The target is a putative bacterial RNA 2'-phosphotransferase.

Target sequence: MKYAMVKSGRYMVHSVPKKLLKQPAIPPIALYHGTSPELARIILKDGLLPMRRQYVYLSIDIDTAIQVGRRKSNKPVLLQIETDGTMKNGTIFYRGNDIVWLANHISSEFIASHVQE

Starting binder: MTQIEKMANAAQELMDSMQEDIREFGEAQRREGPNPKEIRAFLKYIAEGVDEAWALLEEVAEELKRQAAQ

Folding the sequences together gives this model.
Amino acid sequence: MKYAMVKSGRYMVHSVPKKLLKQPAIPPIALYHGTSPELARIILKDGLLPMRRQYVYLSIDIDTAIQVGRRKSNKPVLLQIETDGTMKNGTIFYRGNDIVWLANHISSEFIASHVQE
Amino acid sequence: MTQIEKMANAAQELMDSMQEDIREFGEAQRREGPNPKEIRAFLKYIAEGVDEAWALLEEVAEELKRQAAQ
Repeated sequence: MKYAMVKSGRYMVHSVPKKLLKQPAIPPIALYHGTSPELARIILKDGLLPMRRQYVYLSIDIDTAIQVGRRKSNKPVLLQIETDGTMKNGTIFYRGNDIVWLANHISSEFIASHVQE
Repeated sequence: MTQIEKMANAAQELMDSMQEDIREFGEAQRREGPNPKEIRAFLKYIAEGVDEAWALLEEVAEELKRQAAQ
């Protein structure tokens, strides 16, 4: 059976779903997430949580994050993630590329609305 | 590397990563049997990745437009 041979180097039992293979990395001190005002309220209260063992996307680039938010709303909200505290709280970050990052979850205490300086 | 090159490379890398994610997810679903809730979560994850790639390409287009106006 294919999963018994474990392509990812881990043993799979019938009760443990597989996680997509990503490599952990140390992110920049700030990352950004663009979203709708409705979702921003939820995220600021509950955190940025992936559904069912997936990842959430974050960007090092503010303009990219704003454009992502515009796909969800004509009045997007930009959220800023403080990554040092998030990592100390147990979050793992993964580098997607030079601009896009992934995380498994982010507590709302490290998320704030970004005020452009 | 120019800003256009950085954004285009990031968009390409993200699309390549999503293609790999789709392949890995599909293999897992076939091996363990399809799970509708996992499929829905995965589609949302991919849709969000598409939004990221789109935003990067929009930045490329805007920079090309800015350069053409100079």

All structures and outcomes here are computed, and only experiments could confirm them.

## Candidate 1: Arg40Phe

Arg40, on the binder's second helix, has no stable contact with the target. With phenylalanine there, predicted affinity is about unchanged. The ring rests against target Met51, apparently to little benefit, and the starting binder remains the running best.

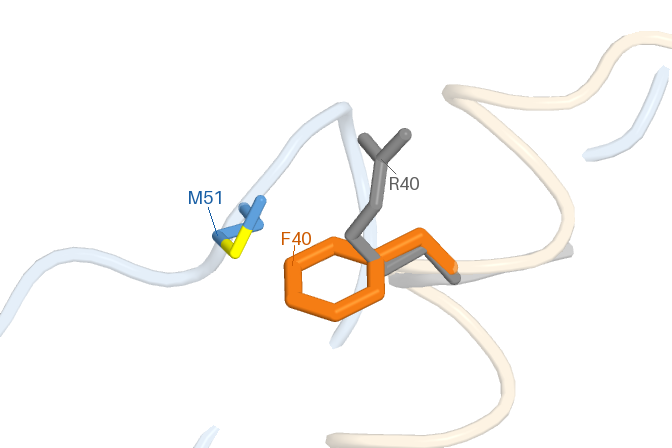
Arg40Phe beside target Met51, with the old side chain gray, the new one orange and target residues blue. Dashes in these pictures mark polar contacts in a single prediction; some don't hold up in repeat predictions, and the text doesn't count them.

## Candidate 2: Ala41Met

Next along helix 2, Ala41 sits against target Met51. Methionine comes out behind in the prediction and is dropped. No reliable pose emerges, though the longer side chain may lack room.

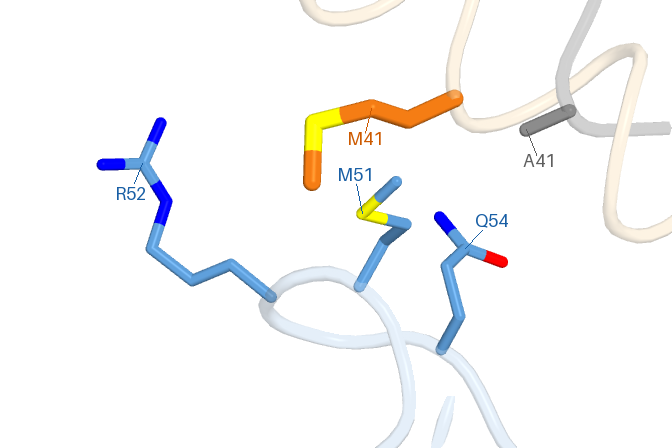
Ala41Met with target Met51, Arg52 and Gln54.

## Candidate 3: Ala41Arg

The same alanine facing target Met51 becomes arginine. Predicted affinity falls sharply, so Ala41 stays. The pose is again uncertain; bulk could explain both replacements, with positive charge near target Arg52 perhaps adding to the cost here.

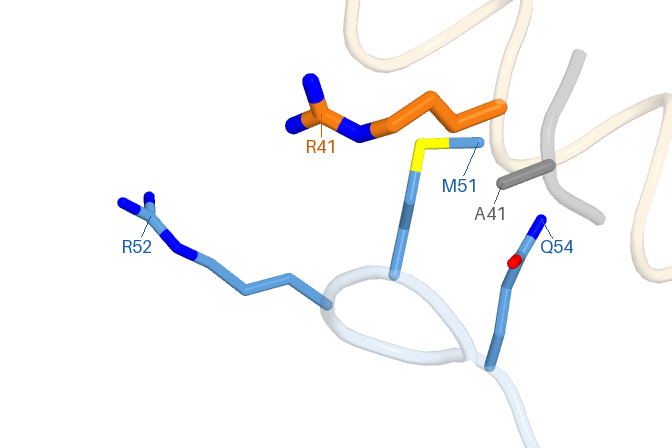
Ala41Arg with target Met51, Arg52 and Gln54.

## Candidate 4: Ala10Glu + Asp21Glu + Glu38Tyr + Tyr45Thr

On helix 1, Ala10 touches target Asn97 and Ile99, and Asp21 meets target Leu20 and Lys22. On helix 2, Glu38 pairs with target Arg52 and Arg53, while Tyr45 lies against target Leu20, Gln54, Tyr55 and Tyr57. The candidate comes out about level in the prediction and is not kept.

It adopts a different pose: Glu10 has no steady partner, Glu21 reaches target Arg53 and Arg71, Tyr38 meets target Gln67 and Arg71, and Thr45 touches target Arg53 and Tyr57. The tie therefore says little about these edits in the original pose.

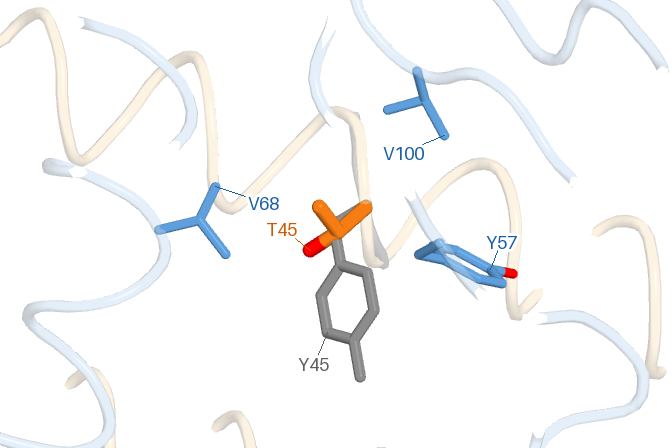
Tyr45Thr with target Tyr57, Val68 and Val100, the old binder overlaid on the new pose.

## Candidate 5: Glu59Met

Glu59, late in helix 2, hydrogen-bonds to target Thr64 but also touches target Asp63 and lies near the like charge of target Asp61. Predicted affinity rises greatly with methionine, making this the running best.

Met59 nestles against target Asp63, Thr64 and Gln67. Elsewhere, binder Leu14 gains target Val100 and binder Glu58 hydrogen-bonds to target Gln67, while binder Leu56 loses target Thr64. A long, uncharged side chain probably relieves repulsion at this acidic patch while still covering it.

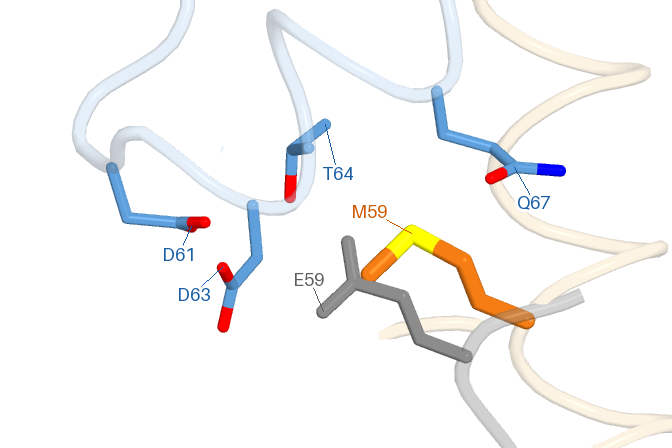
Glu59Met with target Asp61, Asp63, Thr64 and Gln67.

## Candidate 6: Ser17Glu + Gly49Trp + Asp51Tyr + Met59Ser

Ser17, on helix 1, hydrogen-bonds to the backbone of target Leu20. On helix 2, Gly49 grazes target Tyr57, Asp51 forms salt bridges with target Arg71 and Lys72, and Met59 covers the patch around target Thr64. The set comes out far behind in the prediction and is discarded. Without a dependable pose, crowding, lost salt bridges and lost packing all remain possible causes.

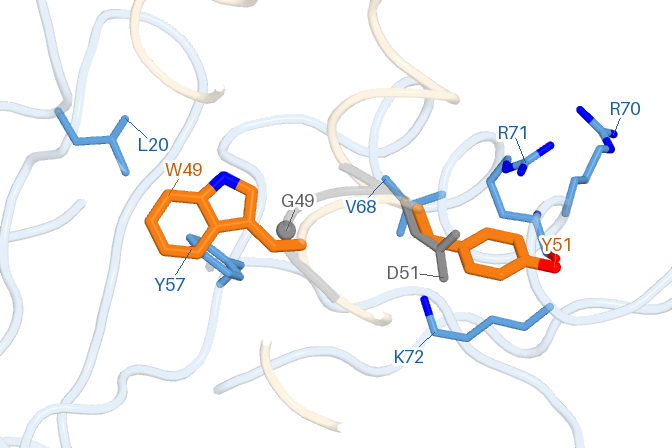
Asp51Tyr and Gly49Trp overlaid on the earlier pose, near target Tyr57, Val68, Arg71 and Lys72.

## Candidate 7: Glu38Arg

In the running best, Glu38 on helix 2 only brushes target Met51 and Arg52. Reversing its charge makes predicted affinity fall steeply, so glutamate stays. The new contacts are uncertain, but repulsion from target Arg52 is plausible, since charges interact without close packing.

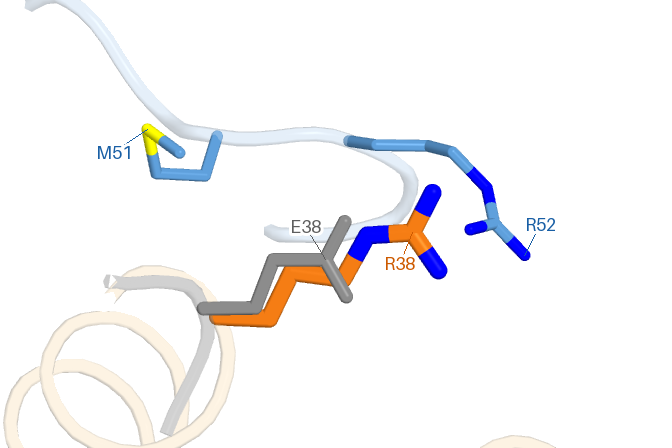
Glu38Arg with target Met51 and Arg52.

## Candidate 8: Ala10Tyr

Ala10, on helix 1, rests on target Ile99. Tyrosine lands far behind in the prediction and is dropped. No trustworthy pose is found. A large side chain probably cannot fit here in this arrangement; glutamate was tolerated only with other edits and a different pose.

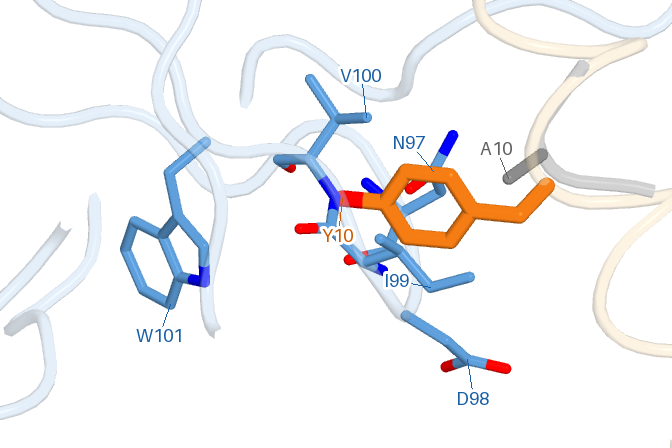
Ala10Tyr overlaid on the earlier pose, with target Asn97 through Trp101.

## Candidate 9: Glu13Trp

Glu13, on helix 1, touches target Lys18 and Lys19 and hydrogen-bonds to target Asn97. Tryptophan comes out ahead in the prediction and joins Met59 in the running best.

Trp13 lies against target Leu21, Gly96, Asn97 and Leu102, hydrogen-bonding to the target backbone at Leu21 and Gly96. Nearby, binder Leu14 and Ser17 leave target Leu20, and Ser17 bonds to target Lys22. The broad ring likely buries nonpolar surface that glutamate could not.

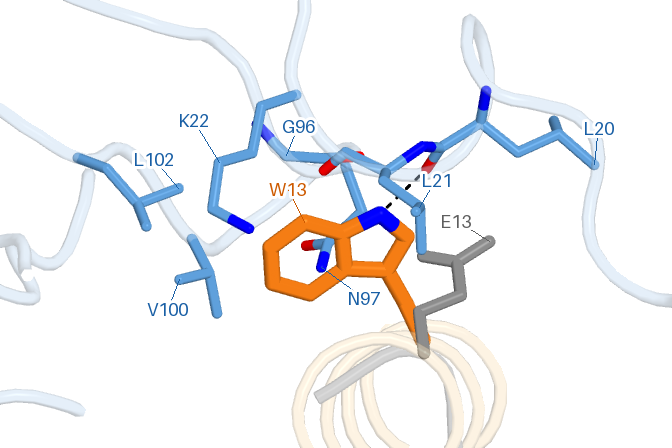
Glu13Trp with target Leu21, Gly96, Asn97 and Leu102.

## Candidate 10: Trp54Met

Trp54, on helix 2, leans on target Arg71. Predicted affinity hardly moves, and the running best stands. Met54 keeps that contact, suggesting an aromatic ring is unnecessary, although binder Lys6 loses target Asp98.

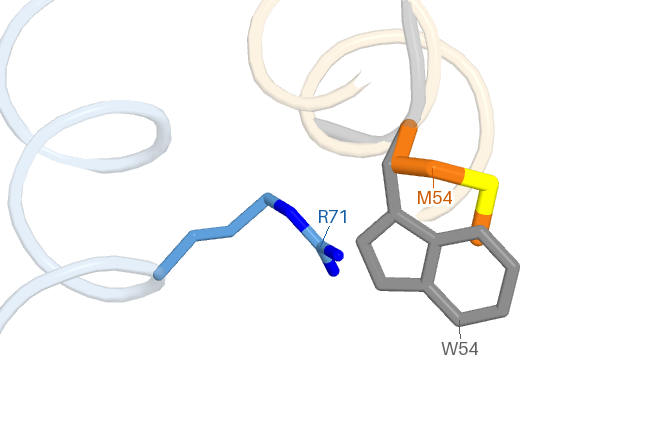
Trp54Met beside target Arg71.

## Candidate 11: Met7Arg + Asp21Glu + Glu38Ala + Met59Gln

Met7, early in helix 1, touches target Ile99. Binder Asp21 and Glu38 pair with target Lys22 and Arg52 respectively, and Met59 covers target Asp63, Thr64 and Gln67. Predicted affinity falls a long way, and the set is rejected.

The pose shifts. Arg7 keeps its contact and adds a salt bridge to target Asp61, Glu21 retains its pairing, Ala38 has no steady partner, and Gln59 trades packing for a hydrogen bond to target Thr64. Binder Trp13 also loses target Leu21. The losses at binder positions 38 and 59 are plausible causes, but neither is isolated.

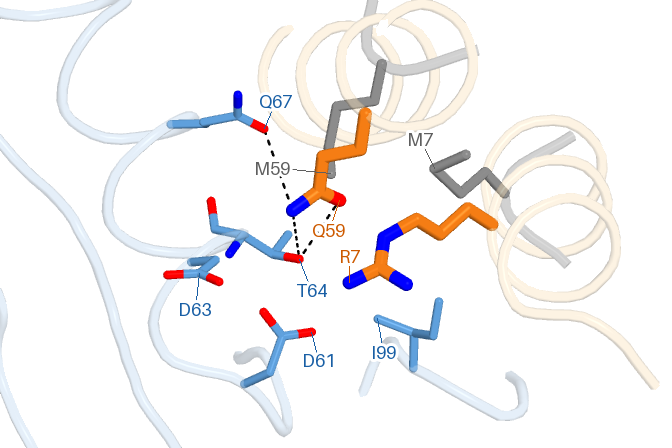
Met59Gln and Met7Arg with target Asp61, Asp63, Thr64, Gln67 and Ile99.

## Candidate 12: Glu48Ser + Glu52Val + Trp54Met + Ala61Glu

Along helix 2, Glu48 touches target Tyr57, Glu52 meets target Tyr57 and Val68, Trp54 meets target Arg71, and Ala61 has no lasting contact. The prediction is roughly a tie, so nothing carries forward.

Val52 and Met54 keep the same partners, Ser48 only skims target Tyr57, and Glu61 stays free. Binder Glu20 gains a salt bridge to target Lys18, but binder Arg23 nears that same positive charge and binder Leu14 loses target Val100. Gains and losses may cancel.

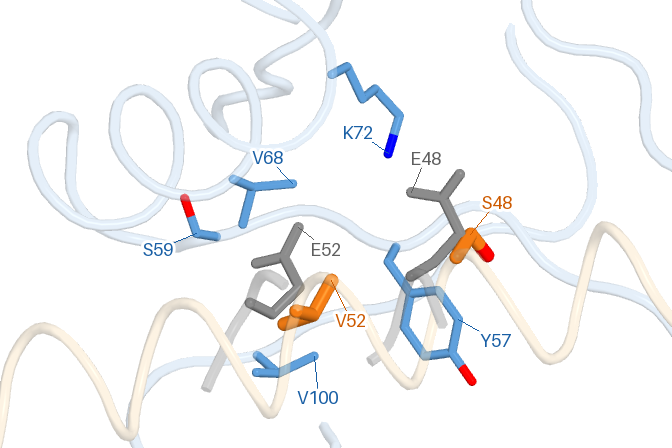
Glu52Val and Glu48Ser with target Tyr57, Val68 and Lys72.

## Candidate 13: Arg23Tyr + Arg31Asp + Asp51Trp + Met59Thr

On helix 1, Arg23 has no stable partner and Arg31 sits near the like charge of target Arg53. On helix 2, Asp51 pairs with target Arg71 and Lys72, and Met59 covers target Thr64 and its neighbors. This candidate finishes far behind in the prediction and is set aside. Its pose is unresolved. Like candidate 6, it replaces binder Asp51 and Met59, suggesting that at least one matters.

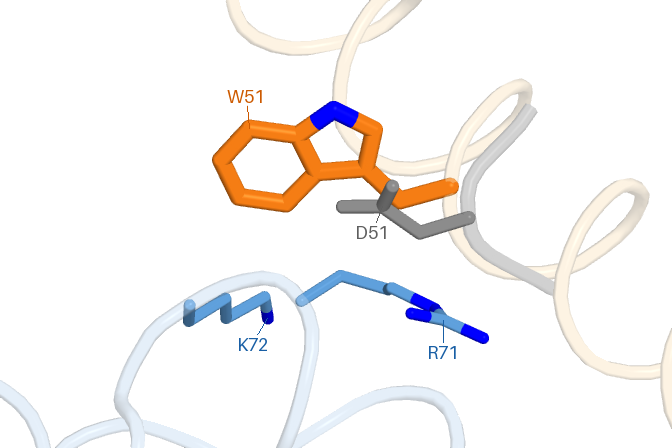
Asp51Trp with target Arg71 and Lys72.

## Candidate 14: Met7Arg + Asp16Glu + Glu52Val + Trp54Met

On helix 1, Met7 touches target Ile99 and Asp16 grazes target Leu21. On helix 2, Glu52 meets target Tyr57 and Val68, and Trp54 meets target Arg71. Predicted affinity rises, and all four edits enter the running best.

Arg7, Val52 and Met54 preserve those contacts, while Glu16 forms a salt bridge with target Lys19 and touches target Leu20. Binder Trp13 leaves target Leu21 for the backbone of target Lys19, and binder Ser17 loses its bond to target Lys22. Glutamate's longer reach and valine's fit to nonpolar neighbors may both help, but no single edit can be credited.

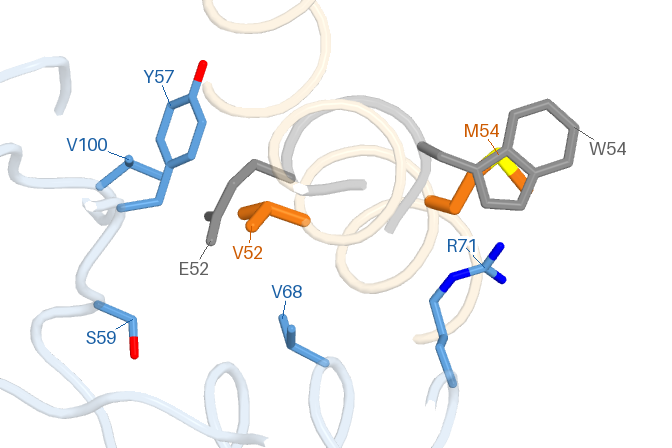
Glu52Val and Trp54Met with target Tyr57, Val68 and Arg71.

## Candidate 15: Glu58Lys

Glu58, on helix 2, hydrogen-bonds to target Gln67 and pairs with target Arg71. Lysine leaves predicted affinity about where it was and is not adopted. Lys58 merely brushes target Gln67, so the lost interactions apparently contribute little.

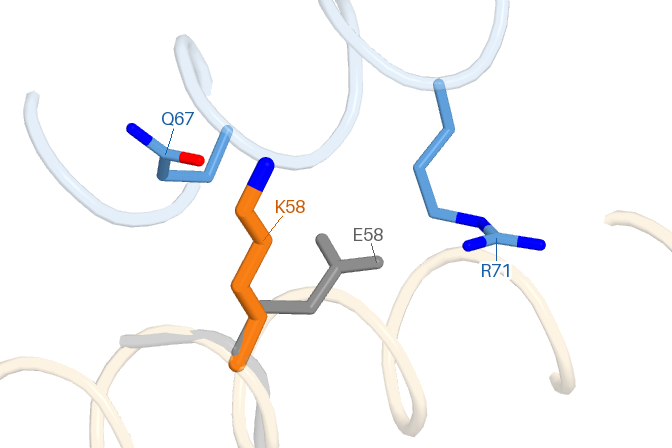
Glu58Lys with target Gln67 and Arg71.

## Candidate 16: Glu27Val

Glu27, on helix 1, hydrogen-bonds to target Ser8. Valine comes out roughly even in the prediction, and the running best stands. Val27 makes no steady contact and binder Lys6 loses target Asp98, suggesting both interactions are dispensable.

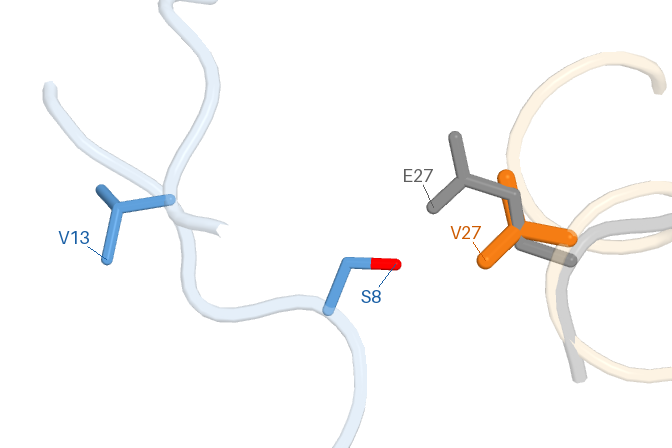
Glu27Val with target Ser8 and Val13.

## The overall best

Candidate 14 is the overall best, far ahead of the start in the prediction. It carries Met7Arg + Glu13Trp + Asp16Glu + Glu52Val + Trp54Met + Glu59Met.

Final binder: MTQIEKRANAAQWLMESMQEDIREFGEAQRREGPNPKEIRAFLKYIAEGVDVAMALLEMVAEELKRQAAQ

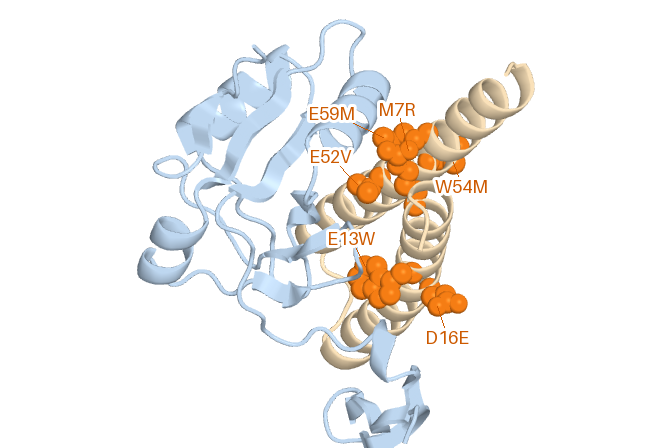
The final complex, with the target pale blue, the binder pale orange and side chains that differ from the start as orange spheres.

## What this target wants

The predictions most clearly favor a long, uncharged side chain such as methionine at binder position 59, beside the target's acidic Asp61 and Asp63, and tryptophan at 13, against target Gly96, Asn97 and Leu102. Small residues are favored at binder positions 10 and 41, facing target Ile99 and Met51.

Acidic side chains appear to suit the target's basic patches: binder Glu38 at target Arg52 and, on evidence from combined edits only, binder Asp51 at target Arg71 and Lys72 and binder Glu16 at target Lys19. Binder Leu14, Tyr45 and Val52 supply modelled nonpolar packing around target Tyr57, while binder positions 27, 40, 54 and 58 tolerate the replacements tried.

The predictions argue against bulk at binder positions 10 and 41, positive charge at 38, negative charge at 59, and giving up Asp51 and Met59 together.